The target is a lipocalin-like domain-containing protein from Candidatus Pedobacter colombiensis.

Target sequence: MYLKKINKLSTLTTVLMLTGLLANAQLQQQPSPDLTGVWIYNAQKSNLQSYPAFVFPKGLIVKTSRDSVFVSQVISYAEGKIGANTQPVKYALDGTPSEVVVSDSTKVRLTFKISADRKSATKNIRLFYTNKPDQVLRNTNDIWTLSEDGKALALLFTDQVDGRKAYTVKGIFDRYN

Starting minibinder sequence: MEKELIKIFEEEIEEAKEESDDPKDAIWIVLLSFLEQLGFSGSKDEEAKKLKKFILKLIKKFK

Co-folded model of the target and the binder:
Amino acid sequence: MYLKKINKLSTLTTVLMLTGLLANAQLQQQPSPDLTGVWIYNAQKSNLQSYPAFVFPKGLIVKTSRDSVFVSQVISYAEGKIGANTQPVKYALDGTPSEVVVSDSTKVRLTFKISADRKSATKNIRLFYTNKPDQVLRNTNDIWTLSEDGKALALLFTDQVDGRKAYTVKGIFDRYN
Amino acid sequence: MEKELIKIFEEEIEEAKEESDDPKDAIWIVLLSFLEQLGFSGSKDEEAKKLKKFILKLIKKFK
């Protein structure tokens, strides 16, 4: 029995194992950005141009699960206590759209998708009349970018209210914990 | 020390009116931003429910 025949079989087994290891290593080495945390708006680092300060909340509380991200907004807080003033909004992490009833006559369509390079996420919210879905009241597109050290979250926010010019502003949030 | 949601809303509306070159545009932005920040689904907080209903009436009236 020639060493070449043993080497051919060993080589094929090695390629199959390395292929499996490379696939697992790529999945393990490129995780989703860790967006979980309490994020506090930093006005000094942000650029609202002349748009209202309330475009961004005072804070964001972000929680993730296996298949979802939950985003709560902090409208105000007392010193030493930061908590959501409102119910969290749930998004599917894979970009699958969902709808939430807002009122008898309005809905939102929600998406949240991690970028292909896994360095950013895009949140889209479309508010529309239920019986006239082509009549969009507001469309927001929000690109979330986590800083390399994980301590800052940048939101590139594009907003279009029906009948108004779209605008883009940048909000910076610092990680609180 | 925590301000009521209605007072925060009134202050943000007044600020938008005073500080914007296009007050109607700024007011719309505040209204729709508040709707999002109050949460799209229901809340058991009575103040938030009232404010959400008020905002939805304004949106419907002014288109």

All structures and changes in binding described here are computed, and none has been confirmed by measurement.

Mutating the binder's lysine 24 to arginine, valine 30 to histidine, leucine 38 to phenylalanine and isoleucine 59 to methionine is predicted to impair binding severely. No reliable complex emerges. Val30 originally rests on target Pro52, and Leu38 grazes target Ile75 and Thr86. Larger rings may crowd these spots, but no single mutation can be blamed.

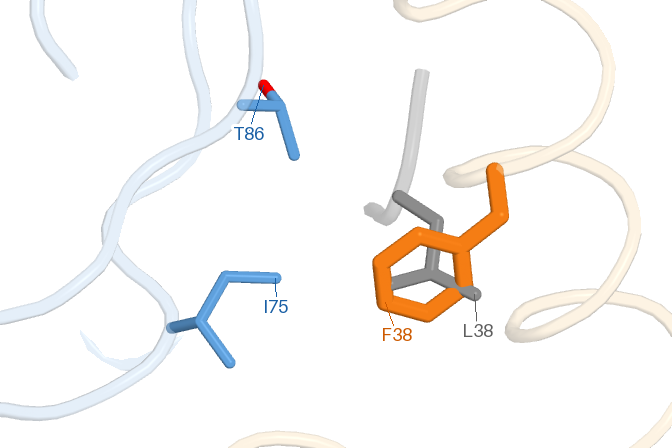
Leucine 38 to phenylalanine, with the old side chain gray, the new one orange, and target Ile75 and Thr86 blue. Only one of the repeated predictions is pictured each time, with dashes for its possible hydrogen bonds; the discussion ignores those that don't recur across predictions.

Swapped into the starting design, isoleucine 8 to serine, valine 30 to tryptophan, leucine 35 to tyrosine and serine 41 to valine sharply reduce predicted binding. The binder's placement is uncertain. Serine presumably cannot replace Ile8's nonpolar contact with target Ile75, and tryptophan may be too large beside target Pro52.

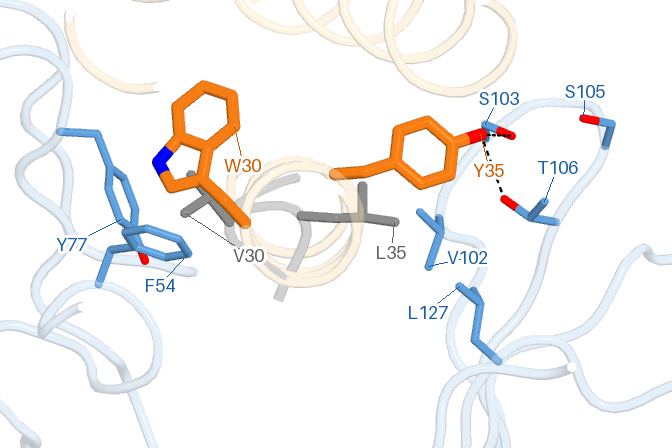
Leucine 35 to tyrosine and valine 30 to tryptophan, with target Phe54, Val102 and Thr106.

Swap in aspartate 22 to threonine, lysine 24 to isoleucine, leucine 32 to phenylalanine and leucine 38 to phenylalanine, and the binder ends up far weaker in prediction. It finds no convincing position. Leu32 had fitted against target Arg138 and Val161, with a backbone hydrogen bond to that arginine, an arrangement a rigid ring might disturb.

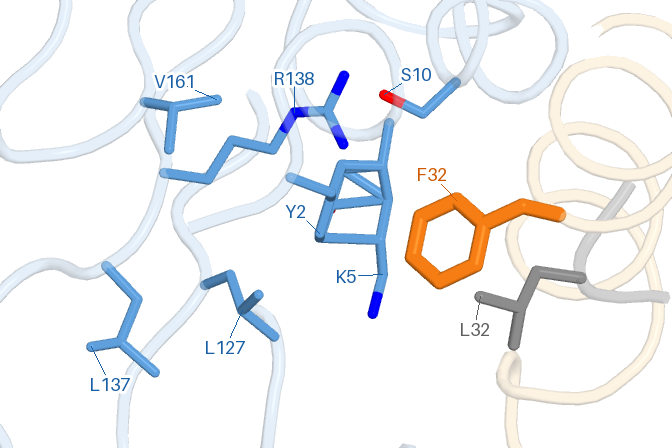
Leucine 32 to phenylalanine, with target Leu137, Arg138 and Val161.

Changing aspartate 25 to glutamine, valine 30 to glutamate, serine 33 to leucine and lysine 60 to tryptophan is expected to weaken binding greatly. The new contacts cannot be trusted. Chemically, glutamine cannot keep Asp25's salt bridge to target Arg164, and leucine lacks the hydroxyl with which Ser33 bonds to target Arg138.

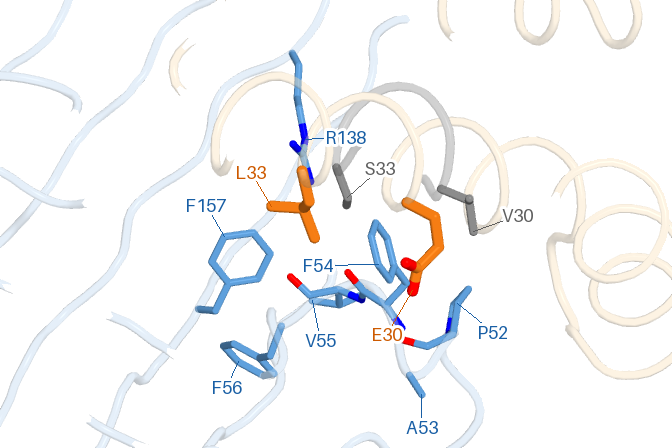
Valine 30 to glutamate and serine 33 to leucine, overlaid on the earlier pose, with target Pro52, Phe54 and Arg138.

Introduced together, glutamate 2 to histidine, leucine 32 to phenylalanine, glutamate 36 to phenylalanine and phenylalanine 40 to isoleucine cut predicted binding drastically. The docking is unresolved. Phe40 had covered target Val102, Val108, Leu110 and Ile125, and shifting aromatic bulk to earlier turns of the binder's second helix may spoil the fit.

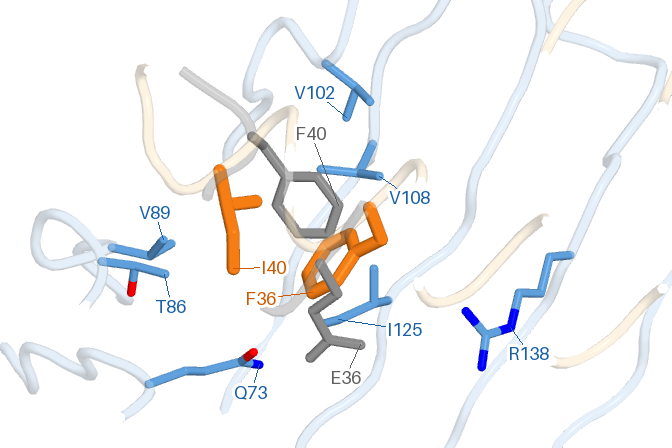
Phenylalanine 40 to isoleucine and glutamate 36 to phenylalanine, with target Gln73, Val108, Ile125 and Arg138.

With aspartate 22 to glutamate and leucine 56 to phenylalanine, the design ends up a weaker predicted binder. Position 22 makes no lasting contact either way. Phe56 lies against target Ser105, Thr106 and Tyr129, whereas leucine only brushed the surface. However, the binder's Glu36 loses its bonds to target Gln73 and Lys123, and its Gln37 releases the backbone of target Phe54, which may outweigh the added packing.

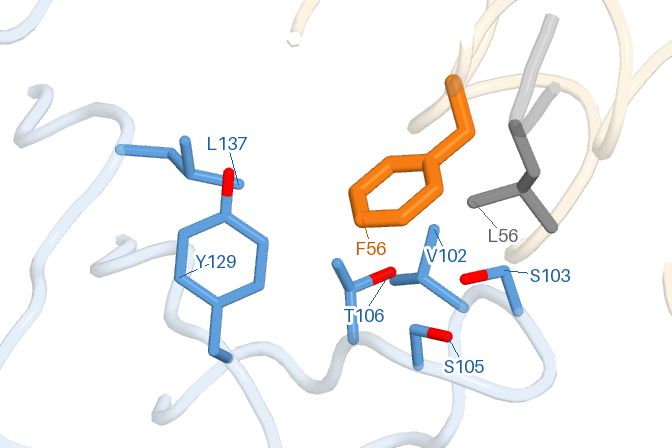
Leucine 56 to phenylalanine, with target Ser105, Thr106 and Tyr129.

Mutating glutamate 12 to asparagine and glutamate 36 to isoleucine is predicted to improve binding greatly. Asn12 stays against target Phe54. Ile36 gives up a hydrogen bond to target Gln73 and salt bridges to target Lys123 and Arg138, and meets target Leu127 as the binder shifts. Burying a charge is costly, so this partly greasy surface may prefer isoleucine, though the two mutations are not separated. Both are carried forward.

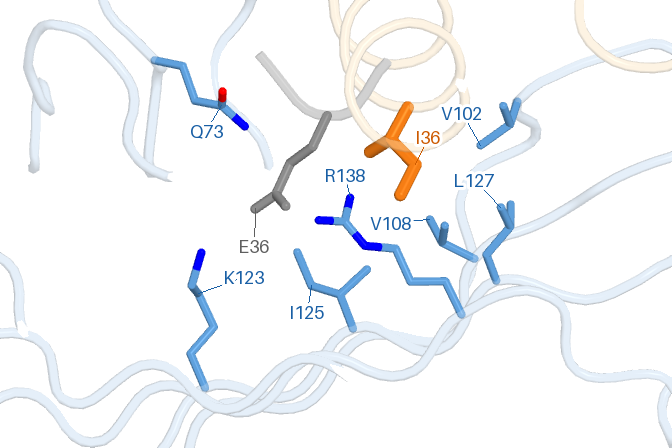
Glutamate 36 to isoleucine, with target Gln73, Lys123, Leu127 and Arg138.

Swapped into the best design so far, aspartate 25 to leucine and phenylalanine 40 to tyrosine leave predicted binding about the same. Leu25 trades the salt bridge with target Arg164 for packing against that residue and target Val161, perhaps an even exchange. Tyr40 keeps target Val89, Val100 and Val108 but loses Ile125. Neither mutation is kept.

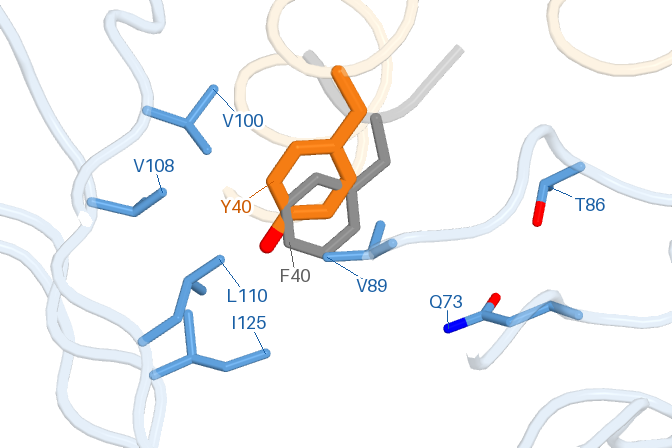
Phenylalanine 40 to tyrosine, with target Val89, Val100, Val108 and Ile125.

Swap in aspartate 21 to glutamate, valine 30 to alanine, glutamine 37 to aspartate and phenylalanine 40 to leucine, and predicted binding ends up stronger. The longer Glu21 reaches target Ser50, while Ala30 still meets target Phe54. Asp37 drops the hydrogen bond to target Gln73, and Leu40 retains only target Val89 and Val100. Smaller side chains may let the second helix seat more comfortably. All four join the best design so far.

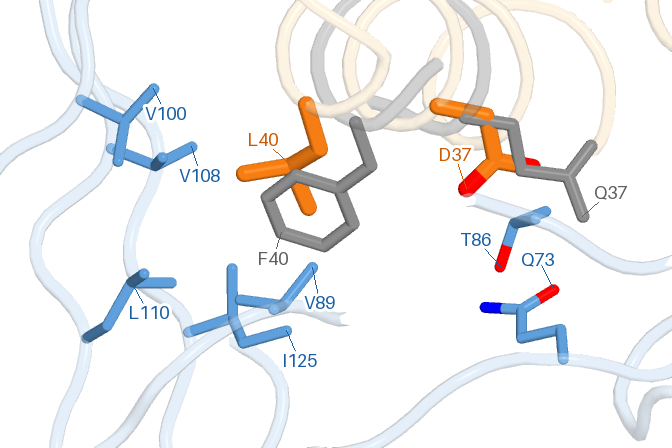
Phenylalanine 40 to leucine and glutamine 37 to aspartate, with target Gln73, Val89 and Val100.

Changing glutamate 4 to lysine, aspartate 22 to glutamate, serine 33 to lysine and leucine 35 to phenylalanine is expected to impair binding severely. The binder docks differently, with Lys4 off target Ile75 and Phe35 on target Val100 and Val102. Lys33 bonds to the backbone of target Val55 instead of to target Arg138, whose positive charge may repel it.

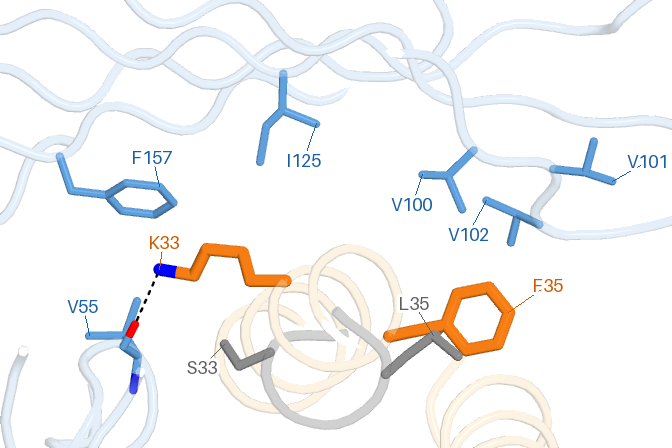
Serine 33 to lysine and leucine 35 to phenylalanine, with target Val55, Val100 and Val102, and the old binder overlaid on the new pose.

In the best design so far, aspartate 25 to histidine and serine 33 to asparagine sharply lower predicted binding. No dependable arrangement remains. Asp25's salt bridge to target Arg164 appeared dispensable earlier, so suspicion leans toward disruption of Ser33's hydrogen bond to target Arg138, although histidine may also fit poorly.

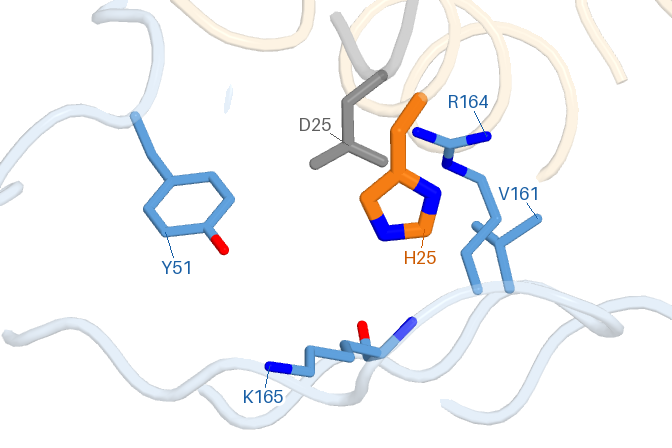
Aspartate 25 to histidine, overlaid on the earlier pose, with target Tyr51, Val161 and Arg164.

With leucine 35 to tyrosine and lysine 63 to leucine, the binder comes out weaker in prediction. It adopts another orientation, in which position 35 leaves target Val102 for Val100 and the backbone of Val101. Leu63 loses the salt bridge to target Asp162, which may have anchored the binder's tail.

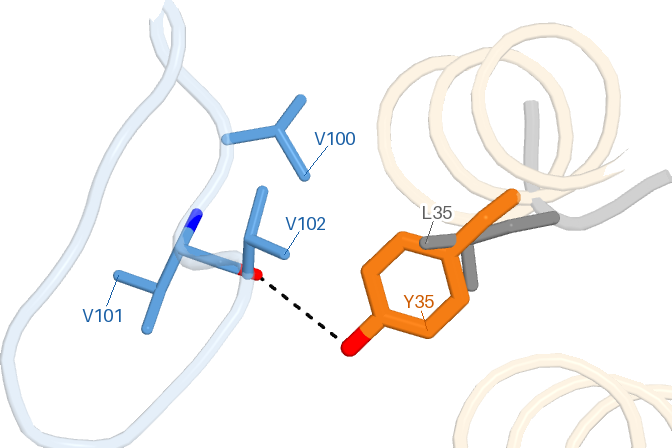
Leucine 35 to tyrosine, with target Val100, Val101 and Val102, and the old binder overlaid on the new pose.

Mutating leucine 5 to methionine, asparagine 12 to aspartate, serine 41 to arginine and lysine 63 to glutamate is predicted to weaken binding greatly. Met5 settles against target Ile75, but the binder shifts and its Met1 and Glu4 leave that residue. Contacts at positions 12 and 41 change little. Glu63 loses target Asp162, plausibly because attraction becomes repulsion.

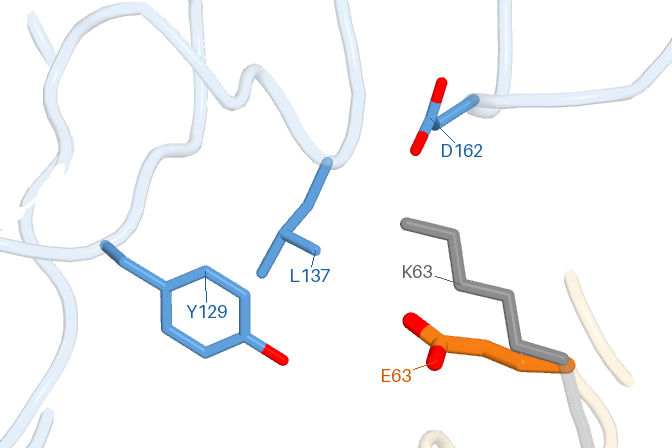
Lysine 63 to glutamate, with target Tyr129, Leu137 and Asp162.

Placed in the best design so far, asparagine 12 to valine, tryptophan 28 to glutamine, isoleucine 36 to valine and lysine 52 to methionine reduce predicted binding steeply. The binder cannot be placed reliably. Valine may fall short of target Val108 and Leu127, which Ile36 reaches, and methionine cannot reproduce Lys52's hydrogen bond to the backbone of target Val102.

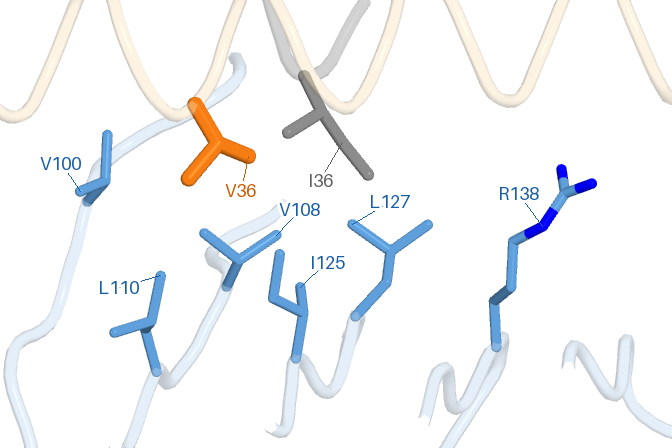
Isoleucine 36 to valine, with target Val108, Ile125 and Leu127.

Swap in glutamate 4 to lysine, lysine 24 to arginine, leucine 35 to phenylalanine and isoleucine 36 to phenylalanine, and expected binding ends up far weaker. No credible complex forms. Adjacent rings may overfill the space at target Val102, Val108 and Leu127, while Arg24 retains a positive charge at a position that lay near target Arg164.

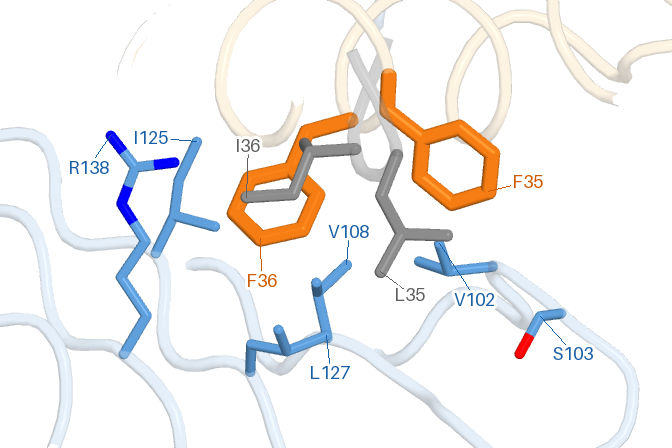
Isoleucine 36 to phenylalanine and leucine 35 to phenylalanine, with target Val102, Val108 and Leu127.

Changing leucine 5 to serine, glutamate 21 to asparagine, aspartate 25 to glutamine and aspartate 37 to alanine is predicted to impair binding severely. The binder's Glu21 had touched target Ser50, and its Asp25 had paired with target Arg164, while the other two made only glancing contact. With the new geometry uncertain, the contacts do not identify a cause.

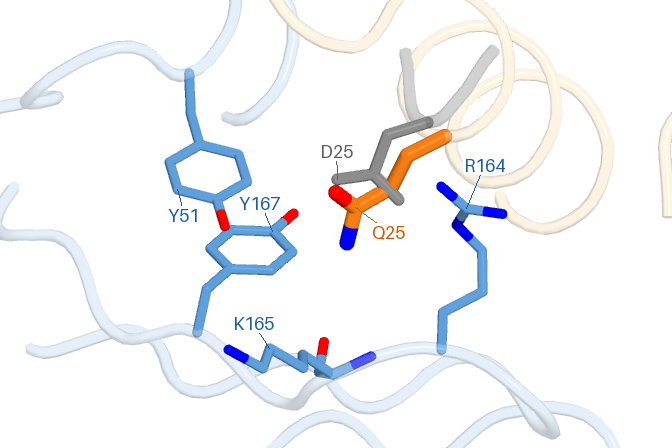
Aspartate 25 to glutamine, overlaid on the earlier pose, with target Tyr51, Arg164 and Tyr167.

Introduced together, glutamate 4 to aspartate, leucine 5 to threonine, lysine 24 to glutamate and isoleucine 59 to glutamate greatly diminish predicted binding. Glu24 removes a like charge near target Arg164 and Glu59 bonds to target Tyr129, both seemingly helpful. But binder positions 1, 4 and 5 leave target Ile75, suggesting that the first helix loses its hold.

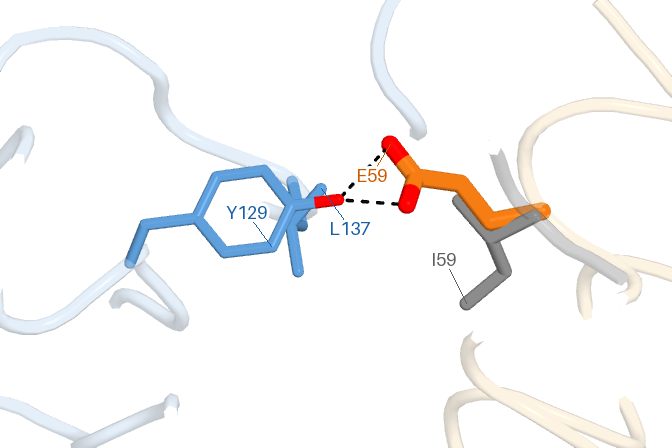
Isoleucine 59 to glutamate, with target Tyr129 and Leu137.

With aspartate 25 to valine, tryptophan 28 to isoleucine, leucine 35 to tyrosine and lysine 60 to glutamate, the design ends up a stronger predicted binder. Leu35 touched only target Val102. Tyr35 adds target Ser103, Thr106 and Leu127, hydrogen bonding to the serine and threonine, so its ring and hydroxyl seem to suit this mixed surface. Val25 exchanges the aspartate's salt bridge for packing on target Tyr51, Ile28 stays against target Arg164, and Glu60 gains a hydrogen bond to target Tyr129. Tyr35 also appeared in two poorer designs, so any benefit may depend on the accompanying mutations. All four are kept.

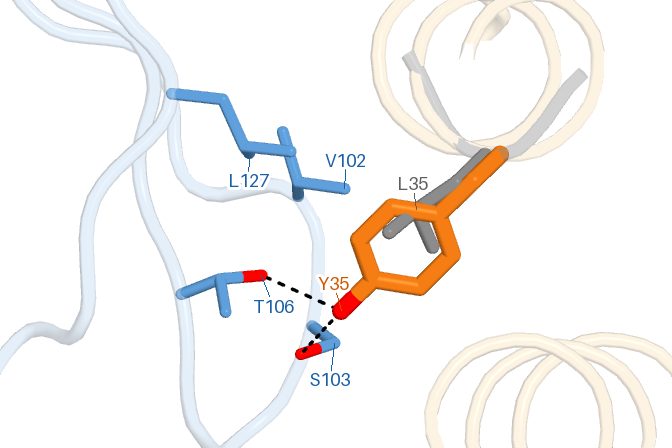
Leucine 35 to tyrosine, with target Val102, Ser103, Thr106 and Leu127.

Mutating leucine 58 to glutamate and lysine 63 to leucine is expected to weaken binding greatly. The binder reorients, and Leu63 loses both target Leu137 and the salt bridge to target Asp162. Position 58 has no persistent target contact, so any harm from glutamate may come through the binder's own fold.

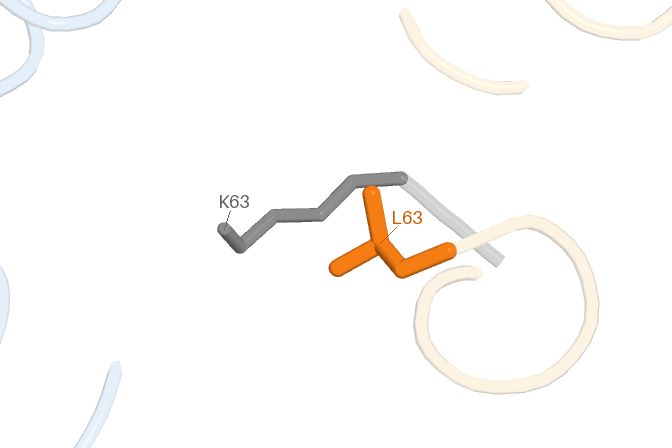
Lysine 63 to leucine, with the old binder overlaid on the new pose.

The best design overall carries Asn12, Glu21, Val25, Ile28, Ala30, Tyr35, Ile36, Asp37, Leu40 and Glu60. Its interface is modelled with confidence, and it is predicted to bind far better than the start.

Final sequence: MEKELIKIFEENIEEAKEESEDPKVAIIIALLSFYIDLGLSGSKDEEAKKLKKFILKLIEKFK

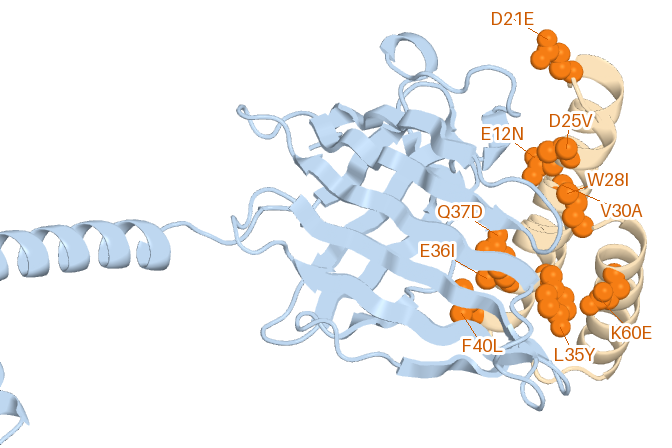
The final complex, with the target pale blue, the binder pale orange and side chains that differ from the start as orange spheres.

The predictions favor a second helix with mostly small or medium nonpolar side chains facing the target. Val25 meets target Tyr51, Ile29 and Ala30 meet target Phe54, and Leu32 meets target Arg138 and Val161. Further along, Ile36 covers target Val108 and Leu127, and Leu40 covers target Val89 and Val100. Near the binder's amino terminus, nonpolar Met1 and Ile8 hold target Ile75.

Around this core, the favored polar contacts are a small Ser33 bonding to target Arg138, Tyr35 to target Ser103 and Thr106, Lys52 to the backbone of target Val102, Glu60 to target Tyr129, and a positive Lys63 to target Asp162. The original salt bridges at binder positions 25 and 36 appear expendable.

The predictions disfavor enlarging binder position 30, placing phenylalanine at 32, 35, 36 or 38, and replacing Ser33 or Lys63. Every design changes several residues at once, so each of these preferences remains an inference.